The target was a bacterial TfoX N-terminal domain-containing protein.

Target sequence: MAPKHDGFRDFVLDQLNGLPGLTHRAMFGGYGLYCGRVFFGIIHKGRLYFKTNAATAPRYREREMKRFRPNAKQTLNTYYEVPVDVLEDAGELTIWAQQASNL

Starting antibody Fv, numbered sequentially along each chain: VH: QVQLQESGPGLVAPSQSLSITCTVSGFSLTSYIVNWVRQPPGKGLEWLGMILRKGHAFYNSALKSRLSISKDNSKSQVFLKMNSLHTDDTARYYCARSKKDYIDYWGQGTTLTVSS VL: DIVLTQSPASLSASVGETVTITCRASGNIDDDLAWYQQKQGKSPQLLVYSASKLADGVPSRFSGSGSGTQYSLKINSLQPEDFGSYYCQHESYSSATFGGGTKLEIK

Structure prediction before any mutation:
């Protein structure tokens, strides 16, 4: 059965084609991204978010990236939007994804 | 100075195809996203699609079967093709540059009339 | 996909009045909303980005506000040159959408 159309999801998966063990799962009107069993990323309403910690979050904040807000009441404090320049560079995106999956 | 200028055929018969060229100056197509937007006479703005800095394109889902966006970075040109034209495709067609998550510069637009 | 519902569709007001145009998003867009002015026969021009930040050269009588799913554009002390149409817009990396527009007519 052909997958439901989502051009942005397909674009992200293609960019991360070199990430071993990548899977995705529908959640909350978007997709969760996994490396093996590790949940490290979120695709939601045409944007990509990666998990961060105290060491990695600053490079997102210096780019003025916002934290993931699944609705008006909630913020996932450790998930930041991936900058578009990183998103479009498959090599760099894979590096950021690997770091997010190894936190 | 940032400029975008659309150039197209003006008048096209139904069932034919449209090609519009957006020529840009004052910035590099490798650094900015370019959108295509149209406006039928007396109506609102309708987003058609965008082309990312490295050449991947996204399209309005209602129109995507008829649309193709491409570019030539070395010529500073973005191209819109639309197949199987209807009279409802009569509109002013704009190209527009995105800065992050909003459009900051628009072309002047070019009018397409689809008529027998 | 995000849908933007803009109201009113049309509005008449006198010079000197204050008007407010609203834009409701079908889901949280977290201030990723822009406002454009389009004067008759001209291309749209950016007024506001990031919900509340004025673009360069835009008069301070314009202001944007809102959060989550509810946003507004306010024009204080309406001037004759403010006549035209106004559009809200949301853009992601893979799509954009415009509100239906508000035609502002000066009495």
């Amino acid at each position: 059965m052909a997958p439901k159309h989502d051009g942005f999801r397909d674009f992200v998966l293609d960019q991360l084609n070199g990430l071993p063990g990548l899977t995705h799962r529908a959640m909350f009107g978007g997709y969760g991204l996994y490396c093996g069993r590790v949940f490290f990323g979120i695709i939601h309403k045409g944007r990509l978010y990666f998990k961060t910690n105290a060491a990695t979050a600053p490079r997102y904040r210096e780019r003025e990236m916002k934290r993931f807000r699944p609705n008006a009441k909630q913020t996932l404090n450790t998930y930041y939007e991936v900058p578009v320049d990183v998103l479009e560079d498959a090599g760099e995106l894979t590096i950021w994804a690997q770091q997010a999956s190894n936190l | 100075q940032v400029q975008l200028q659309e150039s197209g055929p003006g008048l096209v018969a139904p069932s034919q195809s449209l090609s519009i060229t957006c020529t840009v100056s004052g910035f590099s197509l490798t650094s900015y996203i370019v959108n295509w937007v149209r406006q039928p006479p007396g109506k609102g703005l309708e987003w058609l699609g965008m082309i990312l800095r490295k050449g991947h394109a996204f399209y309005n889902s209602a129109l995507k079967s008829r649309l193709s966006i491409s570019k030539d970075n070395s010529k500073s040109q973005v191209f819109l093709k639309m197949n199987s034209l209807h009279t409802d495709d009569t509109a002013r067609y704009y190209c527009a540059r995105s800065k992050k998550d909003y459009i900051d510069y628009w072309g002047q637009g070019t009018t397409l009339t689809v008529s027998s | 996909d995000i849908v933007l519902t803009q109201s009113p569709a049309s509005l008449s007001a006198s010079v000197g009045e204050t008007v407010t145009i609203t834009c409701r998003a079908s889901g949280n867009i977290d201030d990723d909303l822009a406002w454009y002015q389009q004067k008759q026969g001209k291309s749209p021009q950016l007024l506001v980005y990031s919900a509340s930040k004025l673009a360069d050269g835009v008069p301070s009588r314009f202001s944007g506000s809102g959060s989550g799913t509810q946003y507004s554009l306010k024009i204080n002390s309406l001037q004759p040159e403010d006549f035209g149409s106004y559009y809200c817009q949301h853009e992601s990396y893979s799509s954009a959408t415009f509100g239906g527009g508000t035609k502002l007519e000066i009495k």

All structures and binding effects below were computational predictions, and none was measured experimentally.

When light S92V/S94A was introduced into the starting design, which served as the first reference, predicted binding was essentially unchanged. Both positions lay in CDR-L3 and kept their partners, light V92 resting on target G46 and light A94 on target F8, so neither serine hydroxyl appeared essential. Light Y93 gained a hydrogen bond and packing with target E88. Meanwhile, light D32 lost its salt bridge to target K66, and the backbones of heavy K54 and light E91 lost hydrogen bonds to target E88 and R47, respectively. The candidate was not carried forward.

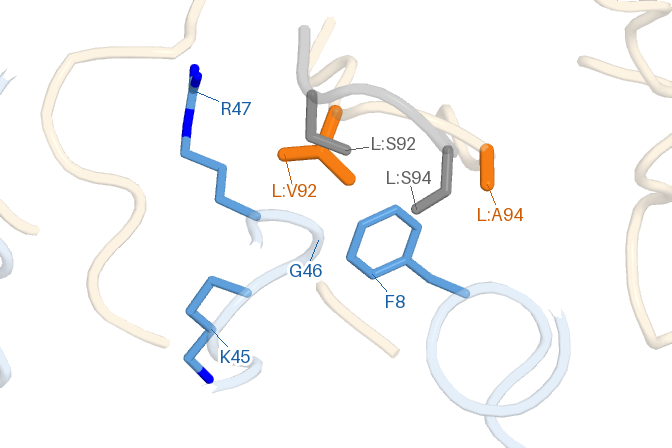
Light S92V/S94A is shown near target F8, K45, G46 and R47, with old side chains in gray, new ones in orange and target residues in blue. Each close-up shows one of several predicted models, with close polar atoms joined by dashes; the description keeps to bonds found in a majority of the models.

Heavy K54D with light D32Y probably impaired binding severely. In the reference, the backbone of heavy K54 in CDR-H2 bonded to target E88, and light D32 in CDR-L1 formed salt bridges with target R47 and K66. The candidate could not be placed reliably on the target. An added acid near target E88 or a bulky ring replacing the salt bridges could each have been responsible.

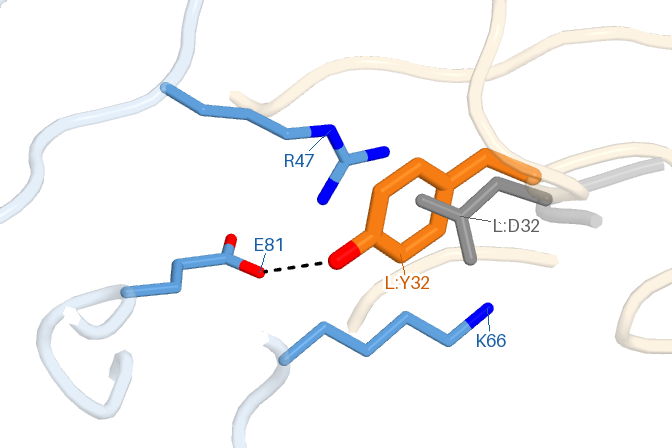
Light D32Y is shown with target R47, K66 and E81.

The modelled interaction of the light N28W/D32T/S92V/Y93F candidate gained strength over the reference. In CDR-L1, light N28 had only grazed the target, whereas W28 lay against target R69 and A72. Light T32 replaced the aspartate's salt bridges with a hydrogen bond to target R47, and light V92 stayed on target G46. Light F93 gave up the tyrosine's hydrogen bonds to target E81 and the backbone of V82 and V84, but kept target F8, V84 and L87 and added F11 and E88. A nonpolar ring plausibly suited this largely hydrophobic patch, although no change could be credited alone. Heavy F58 lost contact with target F8, and the backbone bonds from light D30 and E91 disappeared. This candidate became the reference.

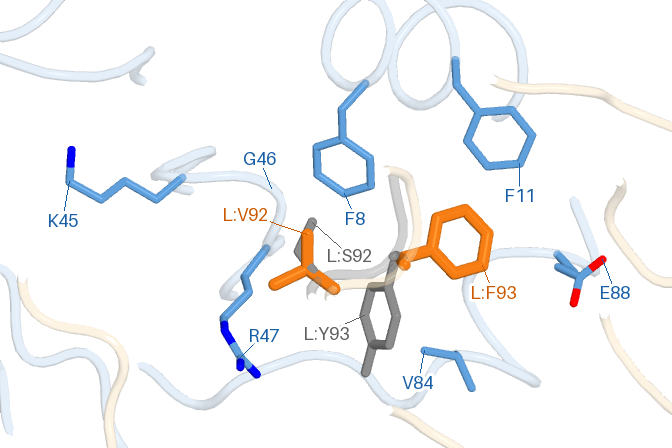
Light Y93F/S92V is shown with target F8, F11, G46, R47, V84 and E88.

With light D30N/V92A, the complex was expected to form less readily. Light N30 sat closer against target K66 than the aspartate had, but lacked a charge to complement it. Light A92 no longer held contact with target G46, suggesting that a methyl group was too short. Heavy L52 also lost packing with target E88, heavy R53 its backbone bond to that residue, and light W28 its contact with target A72.

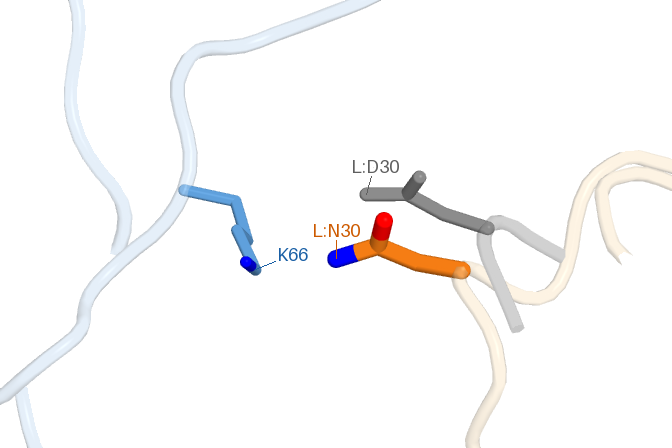
Light D30N is shown beside target K66.

Compared with the reference, light D30G/S94R was predicted to bind far worse. Light D30 had lain at the edge of target K66 and light S94 against target F8, but the candidate yielded no dependable binding geometry. Glycine removed an acid near a basic surface and may have loosened CDR-L1, while arginine put a long, charged side chain where a small one had been.

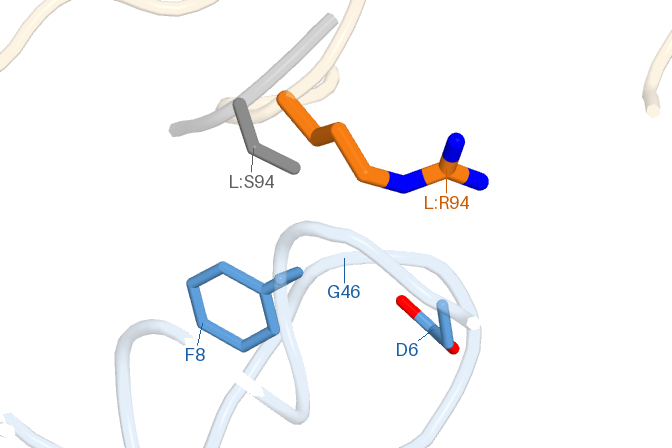
Light S94R is shown with target D6, F8 and G46.

When heavy L52G and light S94R were introduced together, computed binding was greatly weakened. Heavy L52 in CDR-H2 had covered target F11 and E88, whereas glycine only brushed E88. Light R94 still touched target F8. New contacts of heavy K54 with target D89 and light T32 with target R47 did not compensate. Removing the leucine probably left a gap, though light S94R, shared with the preceding candidate, was also suspect.

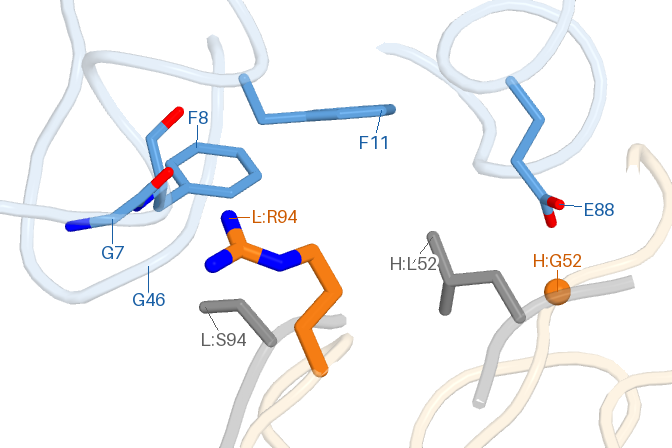
Light S94R and heavy L52G are shown with target G7, F8, F11, G46 and E88.

Heavy K54H with light I29V was likely to reduce binding sharply. Heavy K54 had been loosely adjacent to target E88 and D89, and the histidine lay on target F11 instead. Shortening light I29 in CDR-L1 removed its marginal contact with target R47. These small differences explained the size of the loss poorly, although the lysine may have supplied electrostatic attraction without close contact.

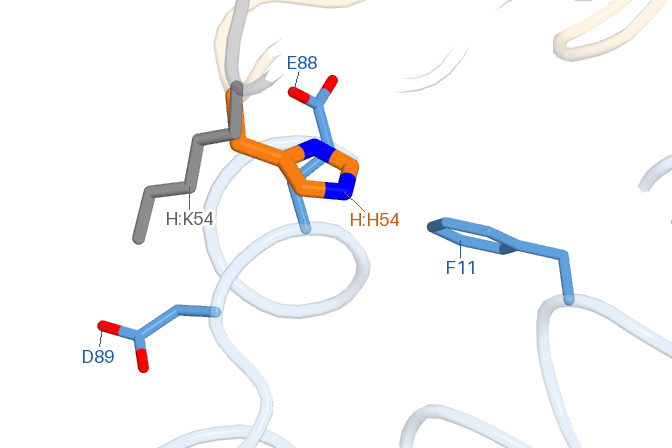
Heavy K54H is shown with target F11, E88 and D89.

The interaction predicted for heavy H56K with light F93W lost strength against the reference. Heavy K56 in CDR-H2 stayed on target F11, as the histidine had. Light W93 retained target F8, V84 and L87 but lost F11 and E88, and heavy L52 also lost target F11. The larger indole may have fitted the patch less well than a phenyl ring. A new salt bridge from heavy K54 to target D89 and a bond from heavy K100 to the target E64 backbone did not offset the loss.

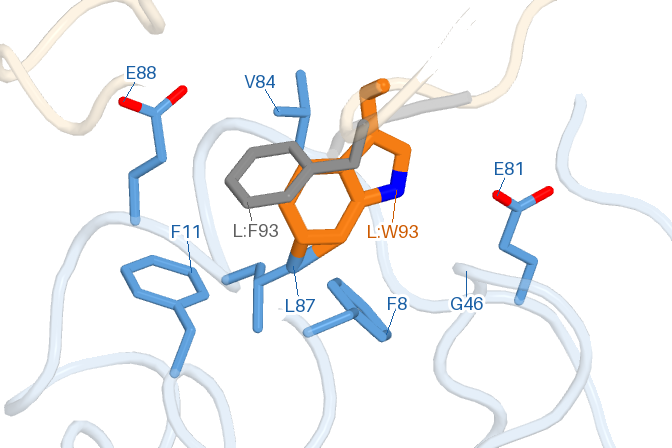
Light F93W is shown with target F8, F11, V84, L87 and E88.

If the binder carried heavy L52S and light S94D, the modelled complex formed less readily. Heavy S52 exchanged the leucine's packing against target F11 and E88 for a hydrogen bond to E88, while heavy R53 lost its backbone bond and packing with the same glutamate. Light D94 remained against target F8, where burying a carboxylate beside an aromatic ring was probably costly.

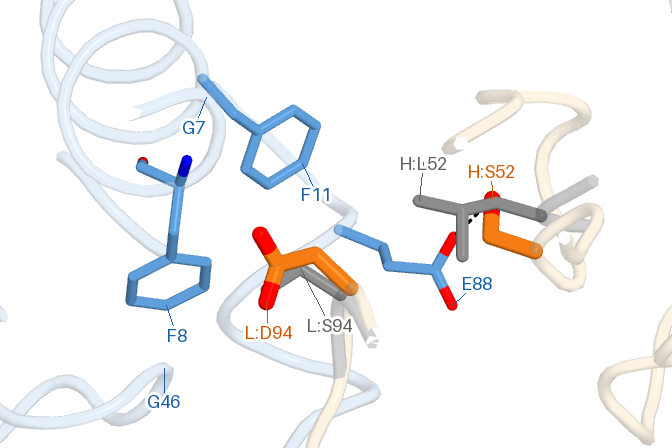
Light S94D and heavy L52S are shown with target G7, F8, F11, G46 and E88.

Heavy K54H with light D30Y came out far below the reference in predicted binding. The original residues had made only glancing contacts, heavy K54 with target E88 and D89 and light D30 with target K66, yet no trustworthy complex emerged without them. Each change removed a charge opposite to that of the nearby target surface, which may have mattered more than direct contact.

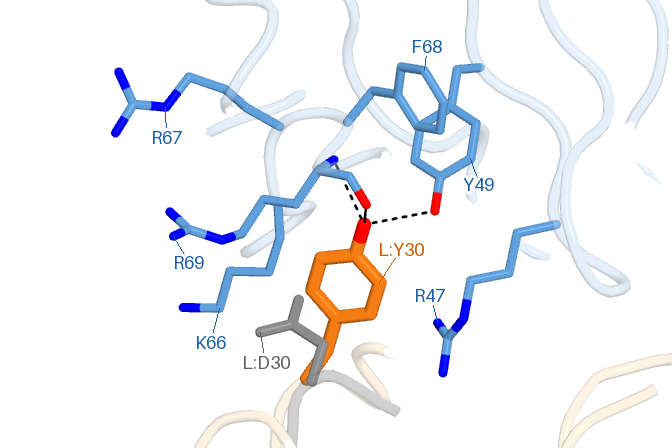
Light D30Y is shown with target R47, Y49, K66, R67, F68 and R69.

When heavy L52D/K54H/H56T and light D30Q were introduced, predicted binding fell steeply. The position of the binder became uncertain, so new contacts could not be assigned. The changes replaced heavy L52 and H56, both in contact with target F11, put an acid near target E88, and again removed the charges at heavy 54 and light 30. Their separate effects were unresolved.

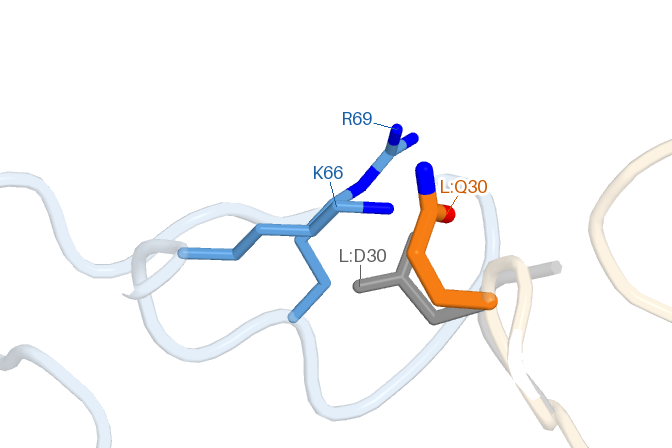
Light D30Q is shown near target K66 and R69, with the candidate laid onto the pose of the reference.

Heavy L52F with light W28N/F93Y/S94A probably impaired binding by a wide margin. Heavy F52 kept the leucine's contacts with target F11 and E88, and light A94 stayed on target F8. The other changes restored starting residues. Light N28 lost the tryptophan's firm contact with target R69 and A72, while light Y93 regained a bond to the target V84 backbone but lost F11 and E88. This was consistent with a preference for nonpolar packing at light 28 and 93, although the added bulk at heavy 52 could also have contributed.

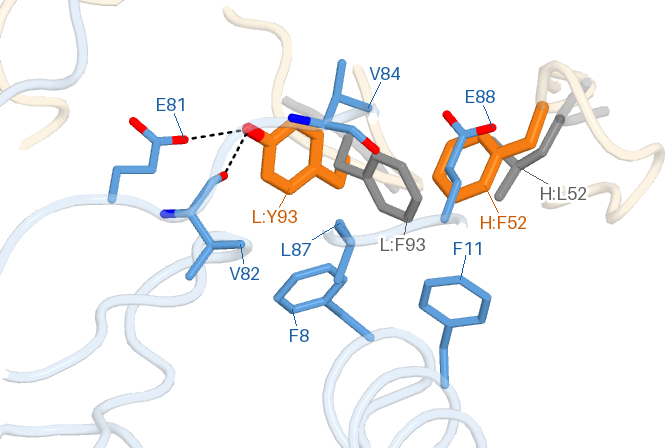
Light F93Y and heavy L52F are shown with target F8, F11, E81, V82, V84, L87 and E88.

The computed interaction of the candidate with heavy L52R and light S94A gained considerable strength over the reference. Heavy R52 replaced the leucine's packing against target F11 and E88 with a salt bridge to E88, and light A94 retained target F8. Heavy K54 gained a hydrogen bond to the target E88 backbone, while heavy R53 lost its own backbone bond to that residue. The arginine was the likelier cause, since it complemented the glutamate and light S94A had accompanied no gain earlier, but it was not tested alone. Both changes entered the new reference.

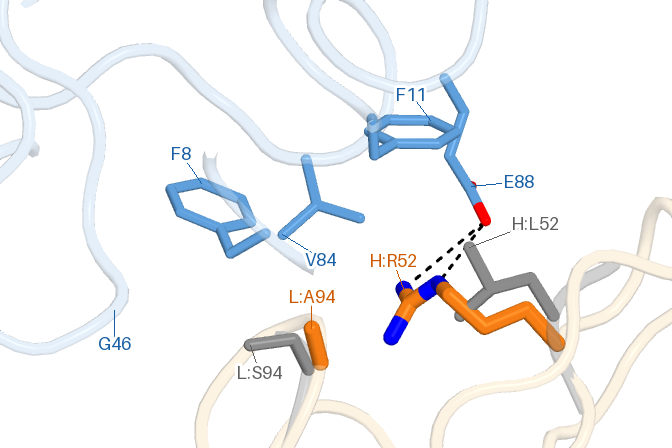
Heavy L52R and light S94A are shown with target F8, F11, G46, V84 and E88.

With light F93I/A94W, the complex was expected to form much less readily. Light F93 had spanned target F8, F11, V84, L87 and E88, with light A94 beside it on target F8. No reliable arrangement was obtained for the candidate. Isoleucine may have been unable to cover the ring's footprint, and tryptophan may have crowded a site that suited a small residue.

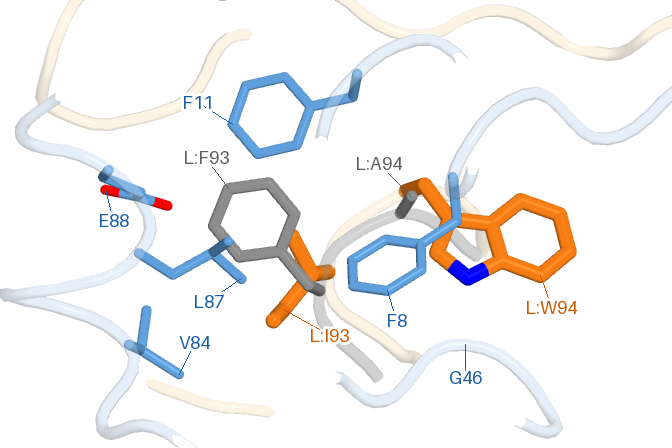
Light F93I/A94W is shown with target F8, F11, G46, V84, L87 and E88.

Relative to the reference, light D30S/V92I was far worse in predicted binding. Light D30 by now rested against target K66, a contact that serine did not sustain. Light V92 touched target G46 and R47, whereas the larger isoleucine kept only G46. Also lost were the light I29 backbone bond to target R47, the light W28 contact with target A72 and the heavy K54 bond to the target E88 backbone, suggesting a disturbance beyond the changed sites.

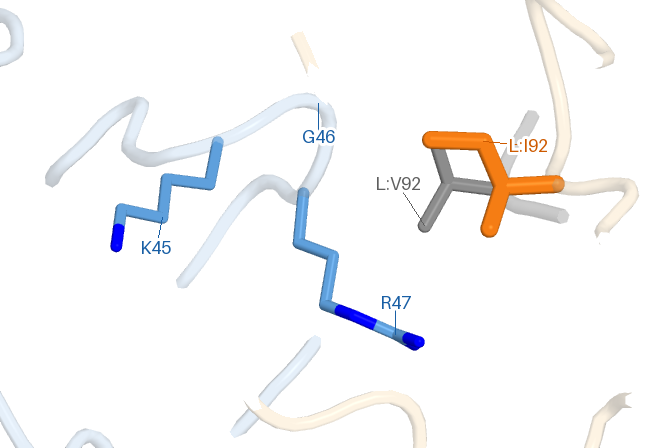
Light V92I is shown with target K45, G46 and R47.

When heavy K54H and light T32Q were introduced, modelled binding was markedly weakened. Heavy H54 lost the lysine's bond to the target E88 backbone and stayed only loosely near that residue. Light Q32 preserved the threonine's hydrogen bond to target R47 and added packing against it. The contacts therefore pointed to heavy K54H, found only in poor candidates, although a cost from the more flexible glutamine was not excluded.

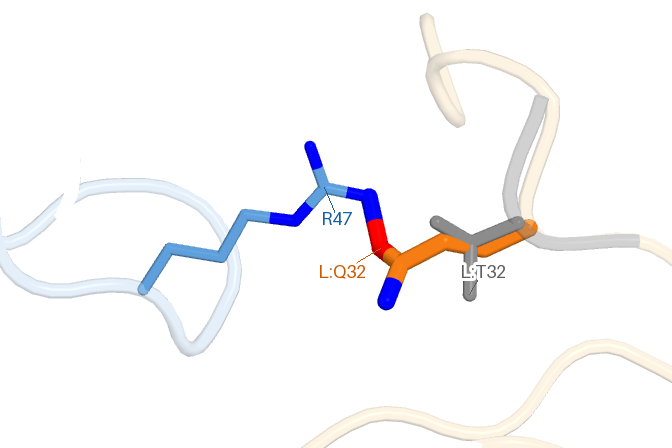
Light T32Q is shown beside target R47.

Heavy K54L with light A94L probably weakened binding substantially. Heavy L54 lay against target E88 and D89 and bonded to E88 through its own backbone, while light L94 reached target G7 as well as F8. The binder shifted, however. Heavy R52 and H56 gained contacts with target E88, but light W28 left target R69 and A72, and light I29 lost its backbone bond to target R47. Extra local contact apparently came at the expense of the CDR-L1 side of the interface.

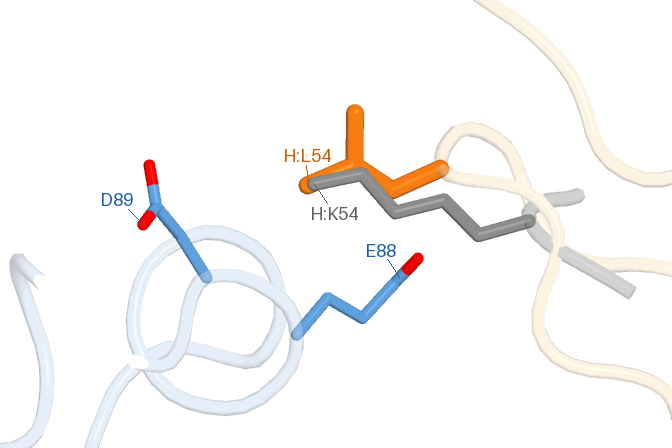
Heavy K54L is shown with target E88 and D89.

The interaction predicted for heavy R53A with light W28V gained strength over the reference. Heavy A53 gave up the arginine's salt bridge to target E88 and made no lasting contact, while heavy K54 settled against that glutamate. With heavy R52 already paired there, a second arginine may have been redundant. Light V28 kept target R69 and A72 and added N71, so a compact nonpolar residue seemed sufficient on this loop. The changes were not separated, and both were carried forward.

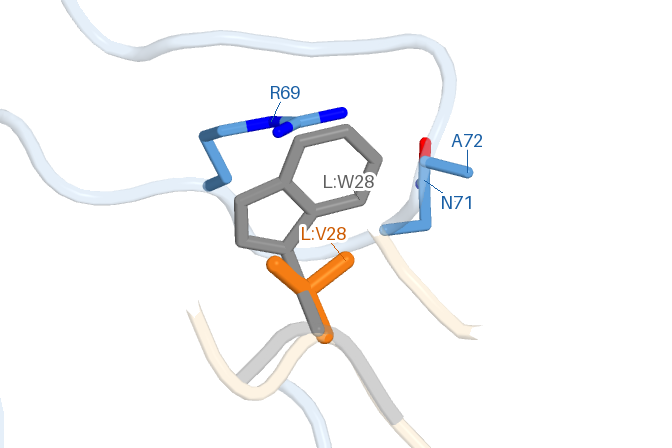
Light W28V is shown with target R69, N71 and A72.

This last candidate was the best overall. It carried heavy L52R/R53A and light N28V/D32T/S92V/Y93F/S94A, had a confidently modelled interface and was predicted to bind far better than the starting design.

Final sequence: VH: QVQLQESGPGLVAPSQSLSITCTVSGFSLTSYIVNWVRQPPGKGLEWLGMIRAKGHAFYNSALKSRLSISKDNSKSQVFLKMNSLHTDDTARYYCARSKKDYIDYWGQGTTLTVSS VL: DIVLTQSPASLSASVGETVTITCRASGVIDDTLAWYQQKQGKSPQLLVYSASKLADGVPSRFSGSGSGTQYSLKINSLQPEDFGSYYCQHEVFASATFGGGTKLEIK

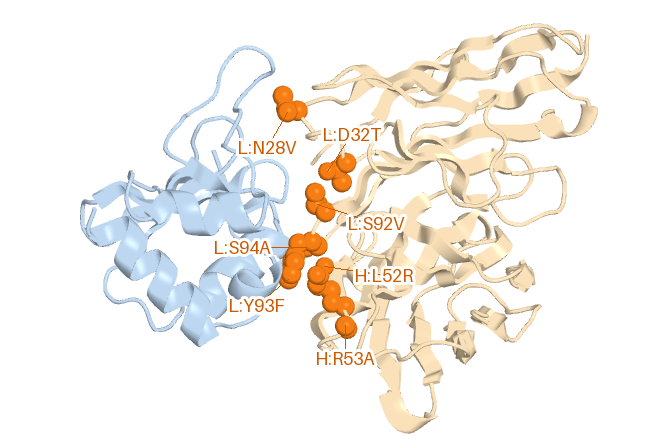
The whole final complex is shown with the target in pale blue, the binder in pale orange and the side chains that differ from the start as orange spheres.

The predictions, all drawn from combined changes, favored a nonpolar center flanked by complementary charges. At the center, they favored phenylalanine at light 93 on target F8, F11, V84, L87 and E88, with valine at light 92 on target G46 and R47 and a small, uncharged residue at light 94 on target F8. Heavy H56 and F58 also covered target F11, and light I2 met target K45. Near acidic target E88, they favored arginine at heavy 52 and lysine at heavy 54, with heavy 53 free to be small. On the basic side, they favored aspartate at light 30 by target K66, threonine at light 32 bonding to target R47 alongside the light I29 backbone, and a nonpolar residue at light 28 on the target R69–A72 loop. They argued against replacing heavy K54 or light D30, placing acids near target E88, resizing light V92 or F93, and putting bulky or charged side chains at light 94.